# Minibinder mutations against a Nocardioides single-stranded DNA-binding protein

The target is the single-stranded DNA-binding protein of an unclassified Nocardioides.

Target sequence: MSANTVRLVGRLSEAPAERVLPSDAVMCTFALVVDRLDTQLVSRQRVDVLPCVAWSGRVRRQARGWSAGDVIEISGALRKRFFRTKTGATGSRMEVEVATARRLRKVAA

Starting binder: GEDVEAELERELERLVRALGSPLVAEVAEEGREHARRHPDSAEAMQAFIDFVNELAYHDYRPKGLALAERHARKYREWIRANQ

This is the structural model for those sequences.
Amino acid sequence: MSANTVRLVGRLSEAPAERVLPSDAVMCTFALVVDRLDTQLVSRQRVDVLPCVAWSGRVRRQARGWSAGDVIEISGALRKRFFRTKTGATGSRMEVEVATARRLRKVAA
Amino acid sequence: GEDVEAELERELERLVRALGSPLVAEVAEEGREHARRHPDSAEAMQAFIDFVNELAYHDYRPKGLALAERHARKYREWIRANQ
Repeated sequence: MSANTVRLVGRLSEAPAERVLPSDAVMCTFALVVDRLDTQLVSRQRVDVLPCVAWSGRVRRQARGWSAGDVIEISGALRKRFFRTKTGATGSRMEVEVATARRLRKVAA
Repeated sequence: GEDVEAELERELERLVRALGSPLVAEVAEEGREHARRHPDSAEAMQAFIDFVNELAYHDYRPKGLALAERHARKYREWIRANQ
């Protein structure tokens, strides 16, 4: 048995962006800022900035209405991606592939 | 680093097998060789990495094969223009 599921609640660092890939597939990307709860006793709040990607038209349409600071709940799966560092080396990172999303709080304009 | 590059190669091999496309397999080899011939080209390595990532984005999706082949054709054209 295997499972690859993620549920997160966090705030957007900026409005989501859409990109068209060479295949002509459209992806939506955003970064979700999530507080770490296990650091409370040291009186220091730490966050994780988690890259997210969405493919479905439904999630992408929702995301077009989101702004920096909005609080978003997502569910999805972890995926590995590769990238080039500034020094030219190859790196890898995990990102969240979003299956569903909803906005929990909208920041006033 | 060295471990991540081996991981990239292993992932590419897995994706090529999973997709089962002769075109994707051919372009994967062409892209690997092109990147190897241009080790100082950030653009060449980025194009190769983008190809591997898009295969990974699509290997499980209903239209994944068609999307992978579309990228493969564009990548092949780019390789030929940037020998």

All structures and mutation effects here come from computational prediction, not from measurement.

## E7W

E7W lowers predicted affinity relative to the starting design. In binder helix 1, Glu7 forms a salt bridge with target Lys80 and lies against target Phe82. Tryptophan touches both but carries no charge, suggesting that bulk cannot replace the ion pair.

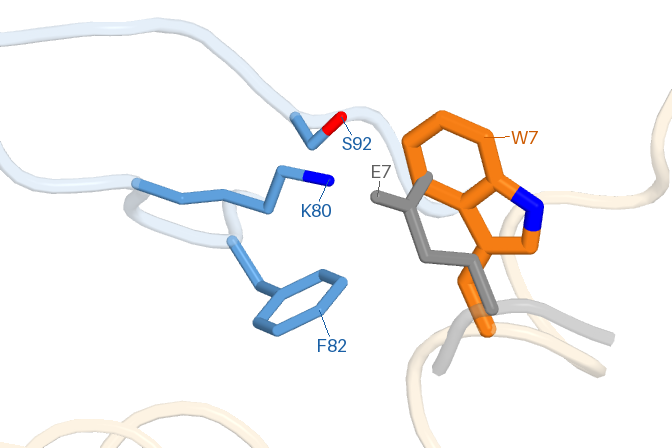
E7W beside target Lys80, Phe82 and Ser92, with the old side chain gray, the new one orange and target residues blue. Throughout, dashed lines are the polar contacts of just the one model drawn; the discussion ignores those that don't recur across predictions.

## L8I, I49S, N53W, R70E

With L8I, I49S, N53W and R70E, predicted binding is much weaker, and no reliable pose emerges. Binder Leu8, Ile49 and Asn53 originally surround target Phe82, while binder Arg70 pairs with target Asp24. Disturbed packing or charge repulsion could be responsible.

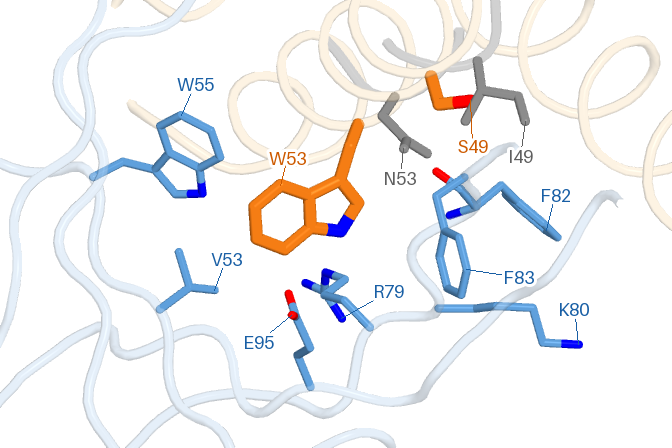
N53W and I49S near target Trp55, Phe82 and Phe83.

## V4T, L8W, I49M, K74Y

Combining V4T, L8W, I49M and K74Y is predicted to be very damaging, leaving the binder's placement uncertain. The first three positions all border target Phe82, where tryptophan may be too large. K74Y also removes a charged partner of target Asp24.

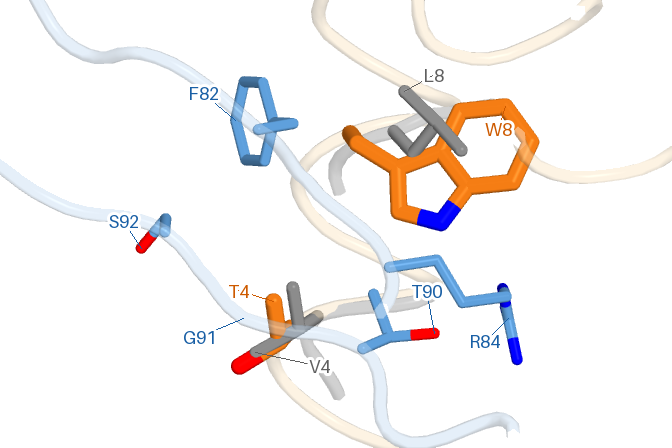
V4T and L8W near target Phe82, Thr90 and Gly91.

## A42E

Predicted affinity is higher with A42E, which becomes the running best. In binder helix 3, Ala42 scarcely reaches target Arg84, whereas the longer, acidic glutamate forms a salt bridge with it. That pairing probably helps, as may a new bridge between binder Asp50 and target Arg19.

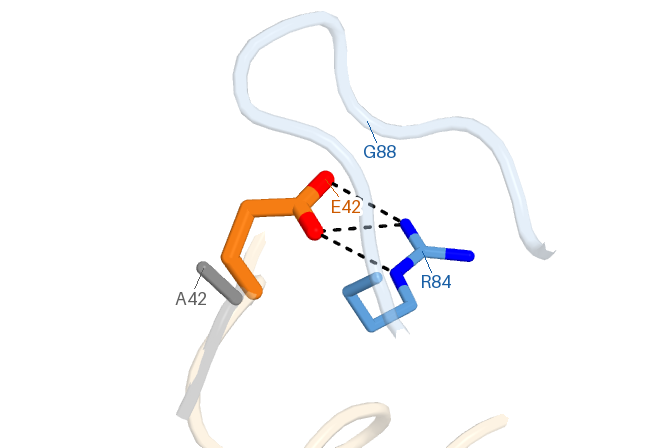
A42E near target Arg84 and Gly88, with the old binder overlaid on the new pose.

## E7R, E54M, Y60F, W78Y

The mutant carrying E7R, E54M, Y60F and W78Y has far lower predicted affinity and no dependable pose. E7R puts a positive charge where the binder faced target Lys80, and E54M and Y60F remove groups that hydrogen-bonded to target Ser23 and Glu97. Any of these could contribute.

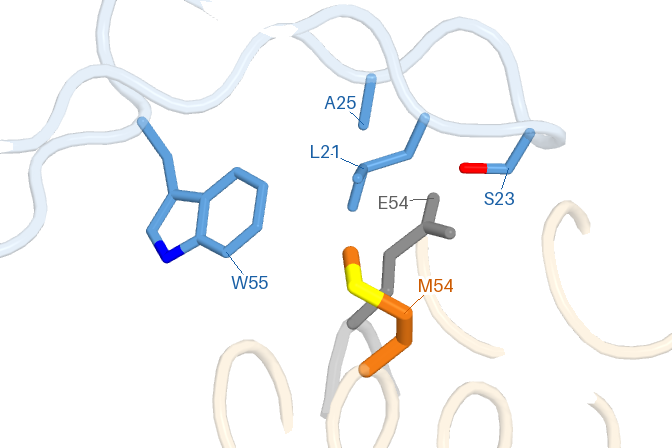
E54M near target Ser23, Ala25 and Trp55.

## E7M

E7M is predicted to be damaging. Methionine keeps contact with target Phe82 but loses the salt bridge to Lys80 and a hydrogen bond to Ser92, and the binder shifts. As with tryptophan, hydrophobic contact seems a poor substitute for the carboxylate.

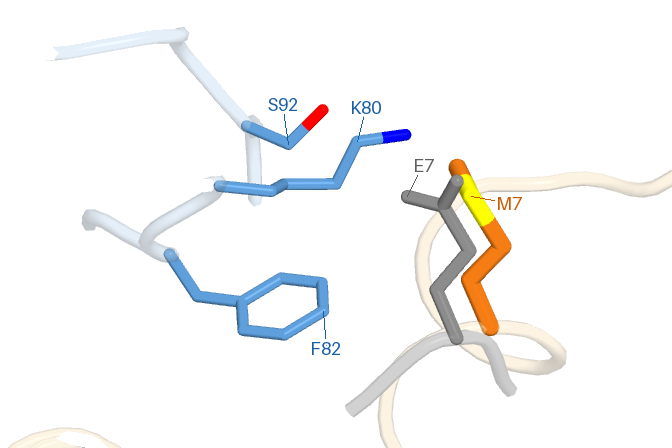
E7M beside target Lys80, Phe82 and Ser92.

## E5D, I49A, Y60I, K74E

Predicted binding is far weaker with E5D, I49A, Y60I and K74E. Binder Ala49 still meets target Phe82 but no longer Arg84 or Thr90. Binder Ile60 cannot hydrogen-bond to target Glu97, and binder Glu74 sits near the like-charged target Asp24. New hydrogen bonds, including one from binder Asp5 to target Thr90, apparently fail to compensate.

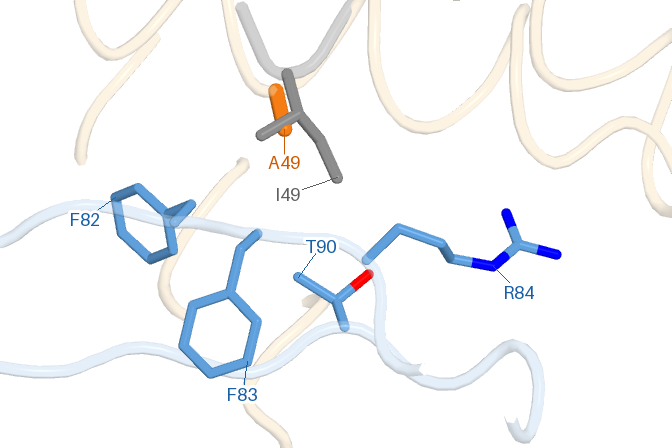
I49A near target Phe82, Arg84 and Thr90.

## E7V, Q46R, K74H, Y75M

E7V, Q46R, K74H and Y75M sharply lower predicted affinity. Valine gives up the salt bridge to target Lys80, a likely cost given the single mutations there. In helix 4, binder His74 contacts target Pro22 instead of Ser23 and Asp24, while neither binder Met75 nor Arg46 holds a lasting contact.

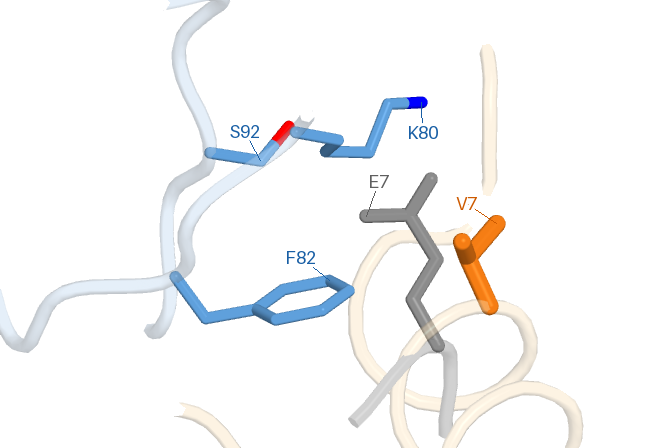
E7V beside target Lys80, Phe82 and Ser92.

## V4D, Y60R, W78Y, I79L

Together, V4D, Y60R, W78Y and I79L are predicted to be advantageous, and all join A42E in the running best. Binder Asp4 trades contact with target Phe82 for a hydrogen bond to Ser92. Binder Arg60 forms a salt bridge with target Glu97, despite the nearby target Arg79. These polar contacts are plausible sources of the gain, since binder Tyr78 simply retains contact with target Pro22 and binder Leu79 stays off the interface.

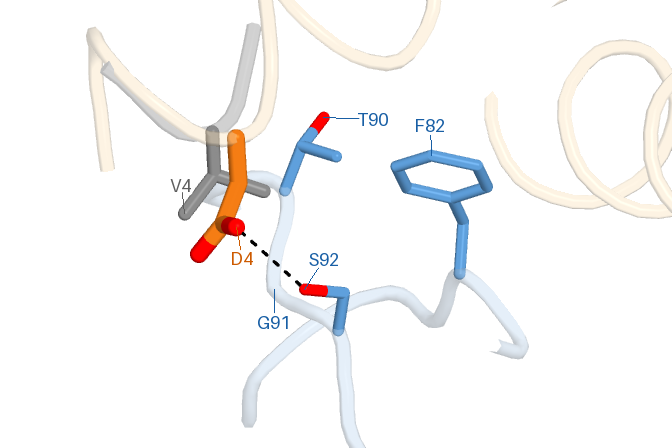
V4D near target Phe82, Thr90 and Ser92.

## R60V

R60V weakens predicted binding. The short, neutral valine in helix 3 loses the salt bridge to target Glu97 and only grazes Arg79, suggesting that arginine's reach and charge are useful in this design.

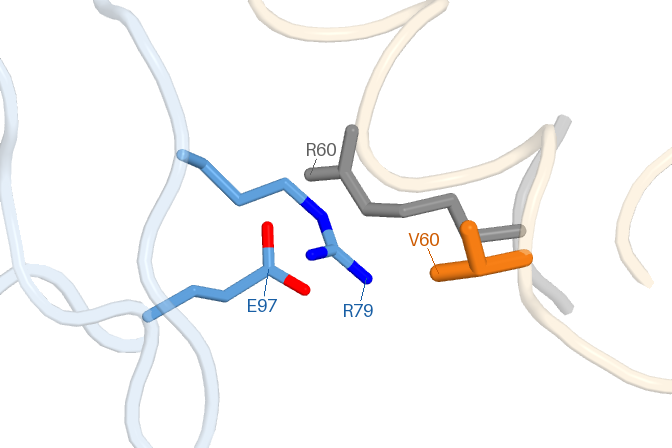
R60V beside target Arg79 and Glu97.

## M45K, R60G, Y75N, Y78W

M45K, R60G, Y75N and Y78W are predicted to be tolerated, with about the same affinity, and are not carried forward. Glycine loses the bridge to target Glu97, and binder Lys45 leaves target Arg84. Binder Glu5 and Gln46 gain contacts with target Thr90 and Arg84, respectively, which may compensate. The contacts do not fully explain the contrast with R60V, but binder Arg60 appears dispensable in some settings.

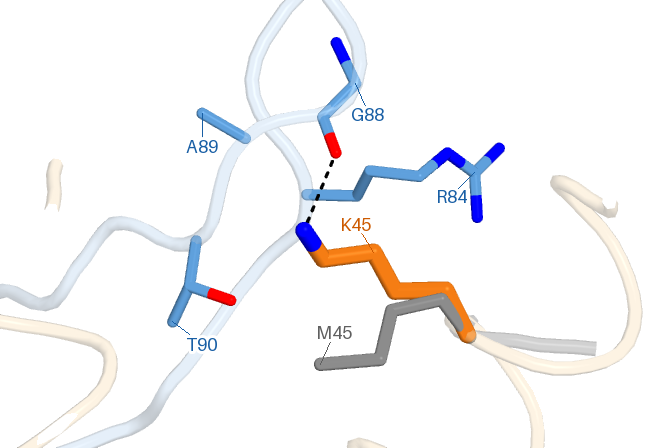
M45K near target Arg84, Gly88 and Ala89.

## D4E, E7F, D50N, Y57W

With D4E, E7F, D50N and Y57W, predicted affinity is much lower. Binder Glu4 preserves the hydrogen bond to target Ser92, and binder Trp57 stays against target Trp55. The likelier costs are E7F and D50N, which remove the salt bridges to target Lys80 and Arg19.

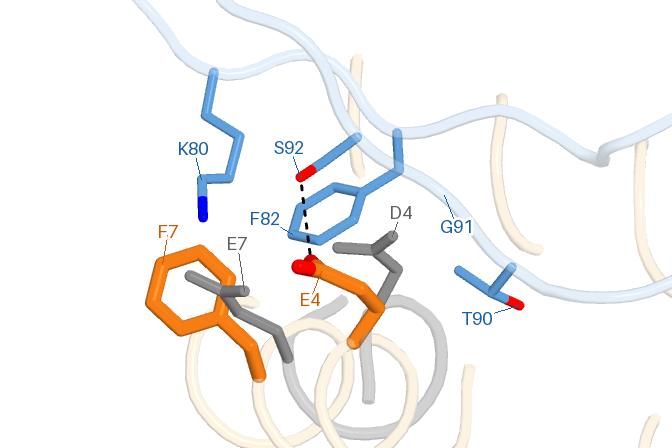
D4E and E7F near target Lys80, Phe82 and Ser92.

## E5Y, I49L, R60W, Y75R

The combination of E5Y, I49L, R60W and Y75R is predicted to be severely damaging. Binder Leu49 keeps isoleucine's partners, and binder Tyr5 gains contact with target Thr90. However, R60W loses the pairing with target Glu97, and Y75R loses target Ser23. These losses do not clearly account for so large a drop, as similar ones were tolerated with R60G and Y75N.

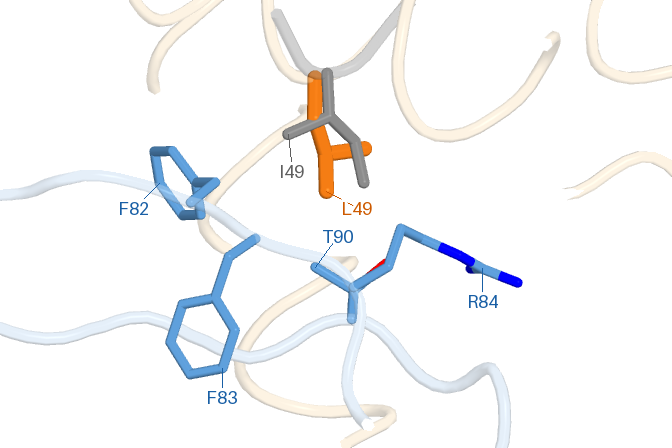
I49L beside target Phe82, Phe83 and Arg84.

## E7Q, E11A, E54Y, H71E

E7Q, E11A, E54Y and H71E make predicted binding far weaker. Binder Gln7 offers target Lys80 a hydrogen bond in place of a salt bridge. Binder Tyr54 loses its hydrogen bond to target Ser23, although binder Glu71 makes one. The bridge from binder Arg60 to target Glu97 also disappears, so several polar losses may add up.

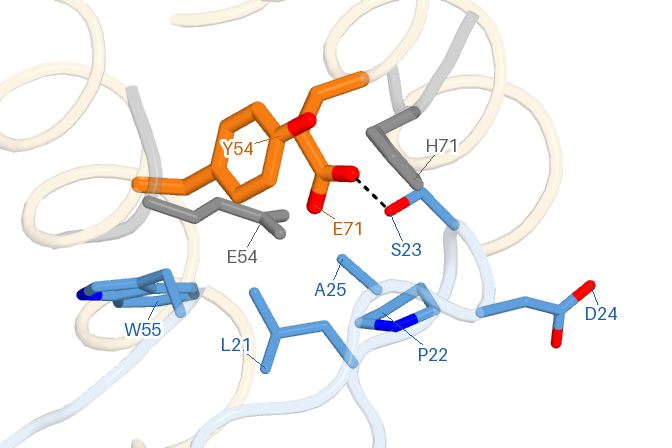
E54Y and H71E near target Leu21, Ser23 and Trp55.

## M45L, D50N, N53S, H71V

Predicted affinity falls steeply with M45L, D50N, N53S and H71V, and the binder cannot be placed reliably. D50N neutralizes the partner of target Arg19, while serine may be too short to reproduce binder Asn53's hydrogen bond to the target Phe82 backbone. Neither effect is isolated.

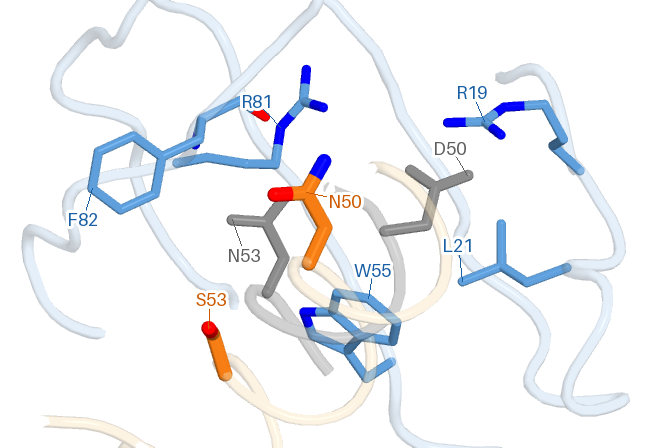
D50N and N53S near target Arg19 and Phe82, with the mutant overlaid on the earlier design's pose.

## D4E, E7M, R60A, Y78M

For D4E, E7M, R60A and Y78M, predicted binding is much weaker. Contacts with target Phe82 and Pro22 survive, but the salt bridges to target Lys80 and Glu97 and the hydrogen bond to Ser92 are gone. E7M, already unfavorable alone, probably contributes.

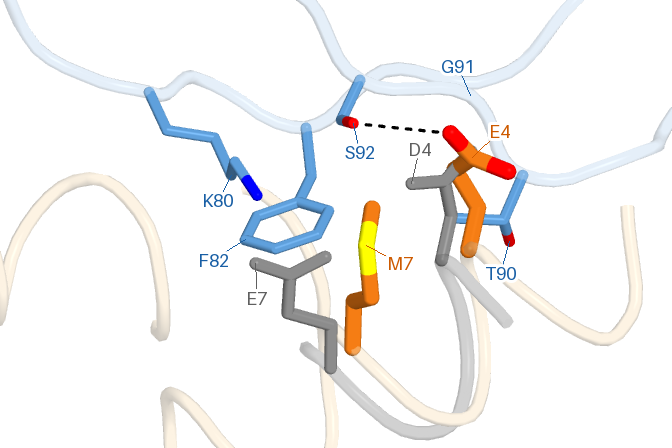
D4E and E7M near target Lys80, Phe82 and Ser92.

## E42Q, I49W, D50E, K74I

E42Q, I49W, D50E and K74I are predicted to be highly damaging, with no trustworthy pose to interpret. Tryptophan may crowd the target's Phe82 to Arg84 stretch, where isoleucine fitted. The binder also loses charges complementary to target Arg84 and Asp24.

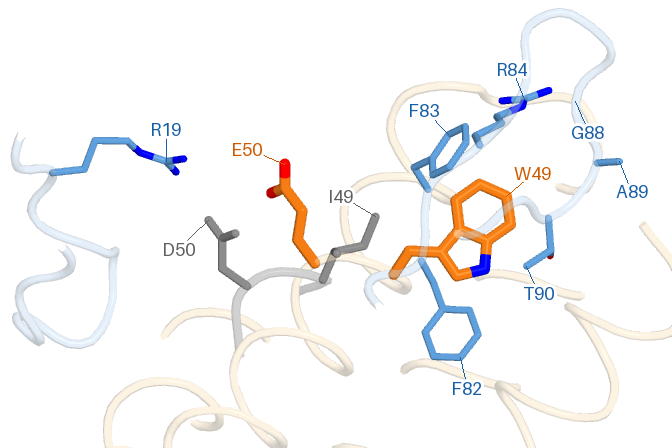
I49W and D50E near target Arg19, Phe82 and Arg84.

## D4G, Q46Y, A47L, E54L

The mutant with D4G, Q46Y, A47L and E54L has much lower predicted affinity. Binder Tyr46 and Leu47 add packing against target Arg84 and Pro22, but D4G and E54L remove their hydrogen bonds to target Ser92 and Ser23. The extra bulk apparently cannot replace these acidic side chains, even though other binder residues bond to both serines.

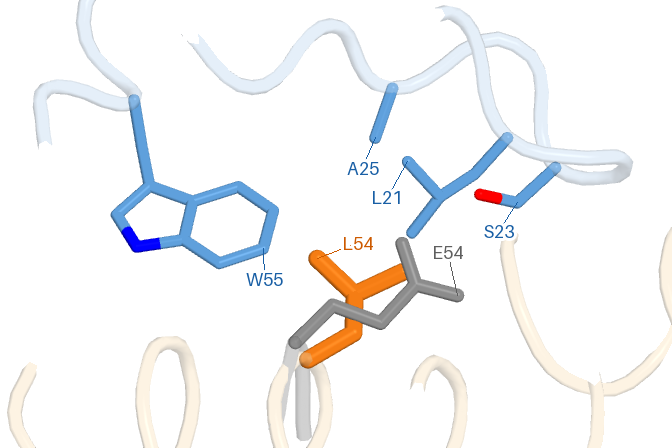
E54L near target Ser23, Ala25 and Trp55.

## G31A, M45L, P62G, H71A

Predicted binding is stronger with G31A, M45L, P62G and H71A, and all are kept. Binder Leu45 retains target Arg84 and also reaches Ala89, perhaps fitting that surface more closely. Binder Ala71 gives up a hydrogen bond to the target Ser23 backbone. G31A in helix 2 and P62G in a loop make no persistent target contact and could act through the fold. No single mutation can be credited.

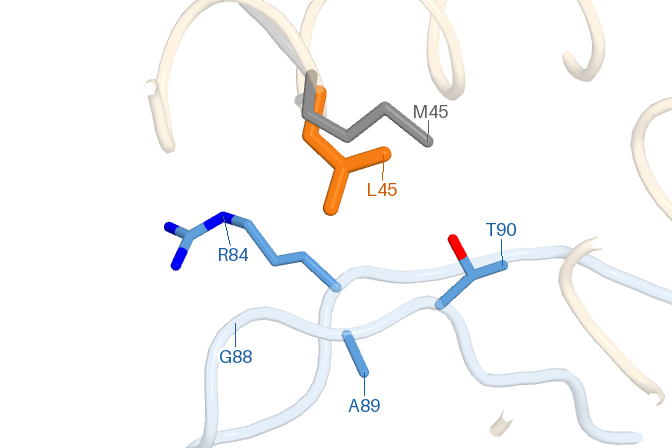
M45L beside target Arg84, Gly88 and Ala89.

## The resulting design and what the predictions favor

The best design carries V4D, G31A, A42E, M45L, Y60R, P62G, H71A, W78Y and I79L. Its predicted affinity is far higher than the starting design's, and its interface is modelled with confidence.

Final binder: GEDDEAELERELERLVRALGSPLVAEVAEEAREHARRHPDSEEALQAFIDFVNELAYHDRRGKGLALAERAARKYREYLRANQ

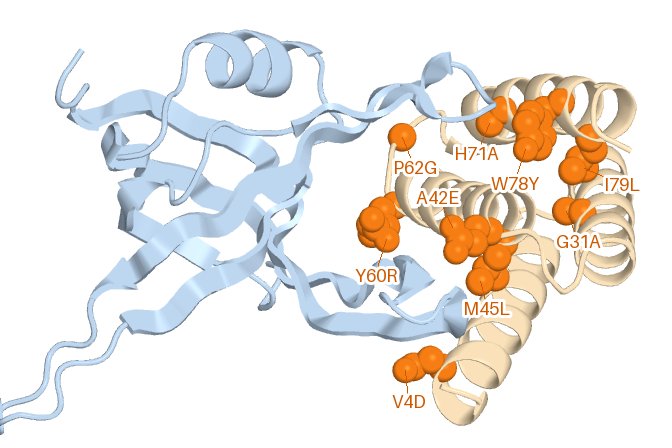
The final complex, with the target pale blue, the binder pale orange and side chains that differ from the start as orange spheres.

The predictions favor a compact core around target Phe82, made from binder Leu8, Ile49 and Asn53 and flanked by Glu7 and Glu11. Asn53 also hydrogen-bonds to the target backbone. Every mutant altering positions 8, 49 or 53 has much weaker predicted binding, though each carries other mutations too. Further packing comes from binder Leu45 against target Arg84, binder Tyr57 against target Trp55, and binder Tyr75 and Tyr78 against target Pro22.

Around that core, the predictions favor complementary charges. Single mutations support binder Glu7 opposite target Lys80, Glu42 opposite target Arg84 and, depending on context, Arg60 opposite target Glu97. Combined mutants suggest keeping binder Asp50 for target Arg19 and Lys74 for target Asp24, along with binder Asp4 and Glu54 as hydrogen-bond acceptors for target Ser92 and Ser23. The predictions argue against exchanging these charged residues for hydrophobic ones, most clearly at position 7, and more tentatively against reversing their charges or greatly changing side-chain size around target Phe82.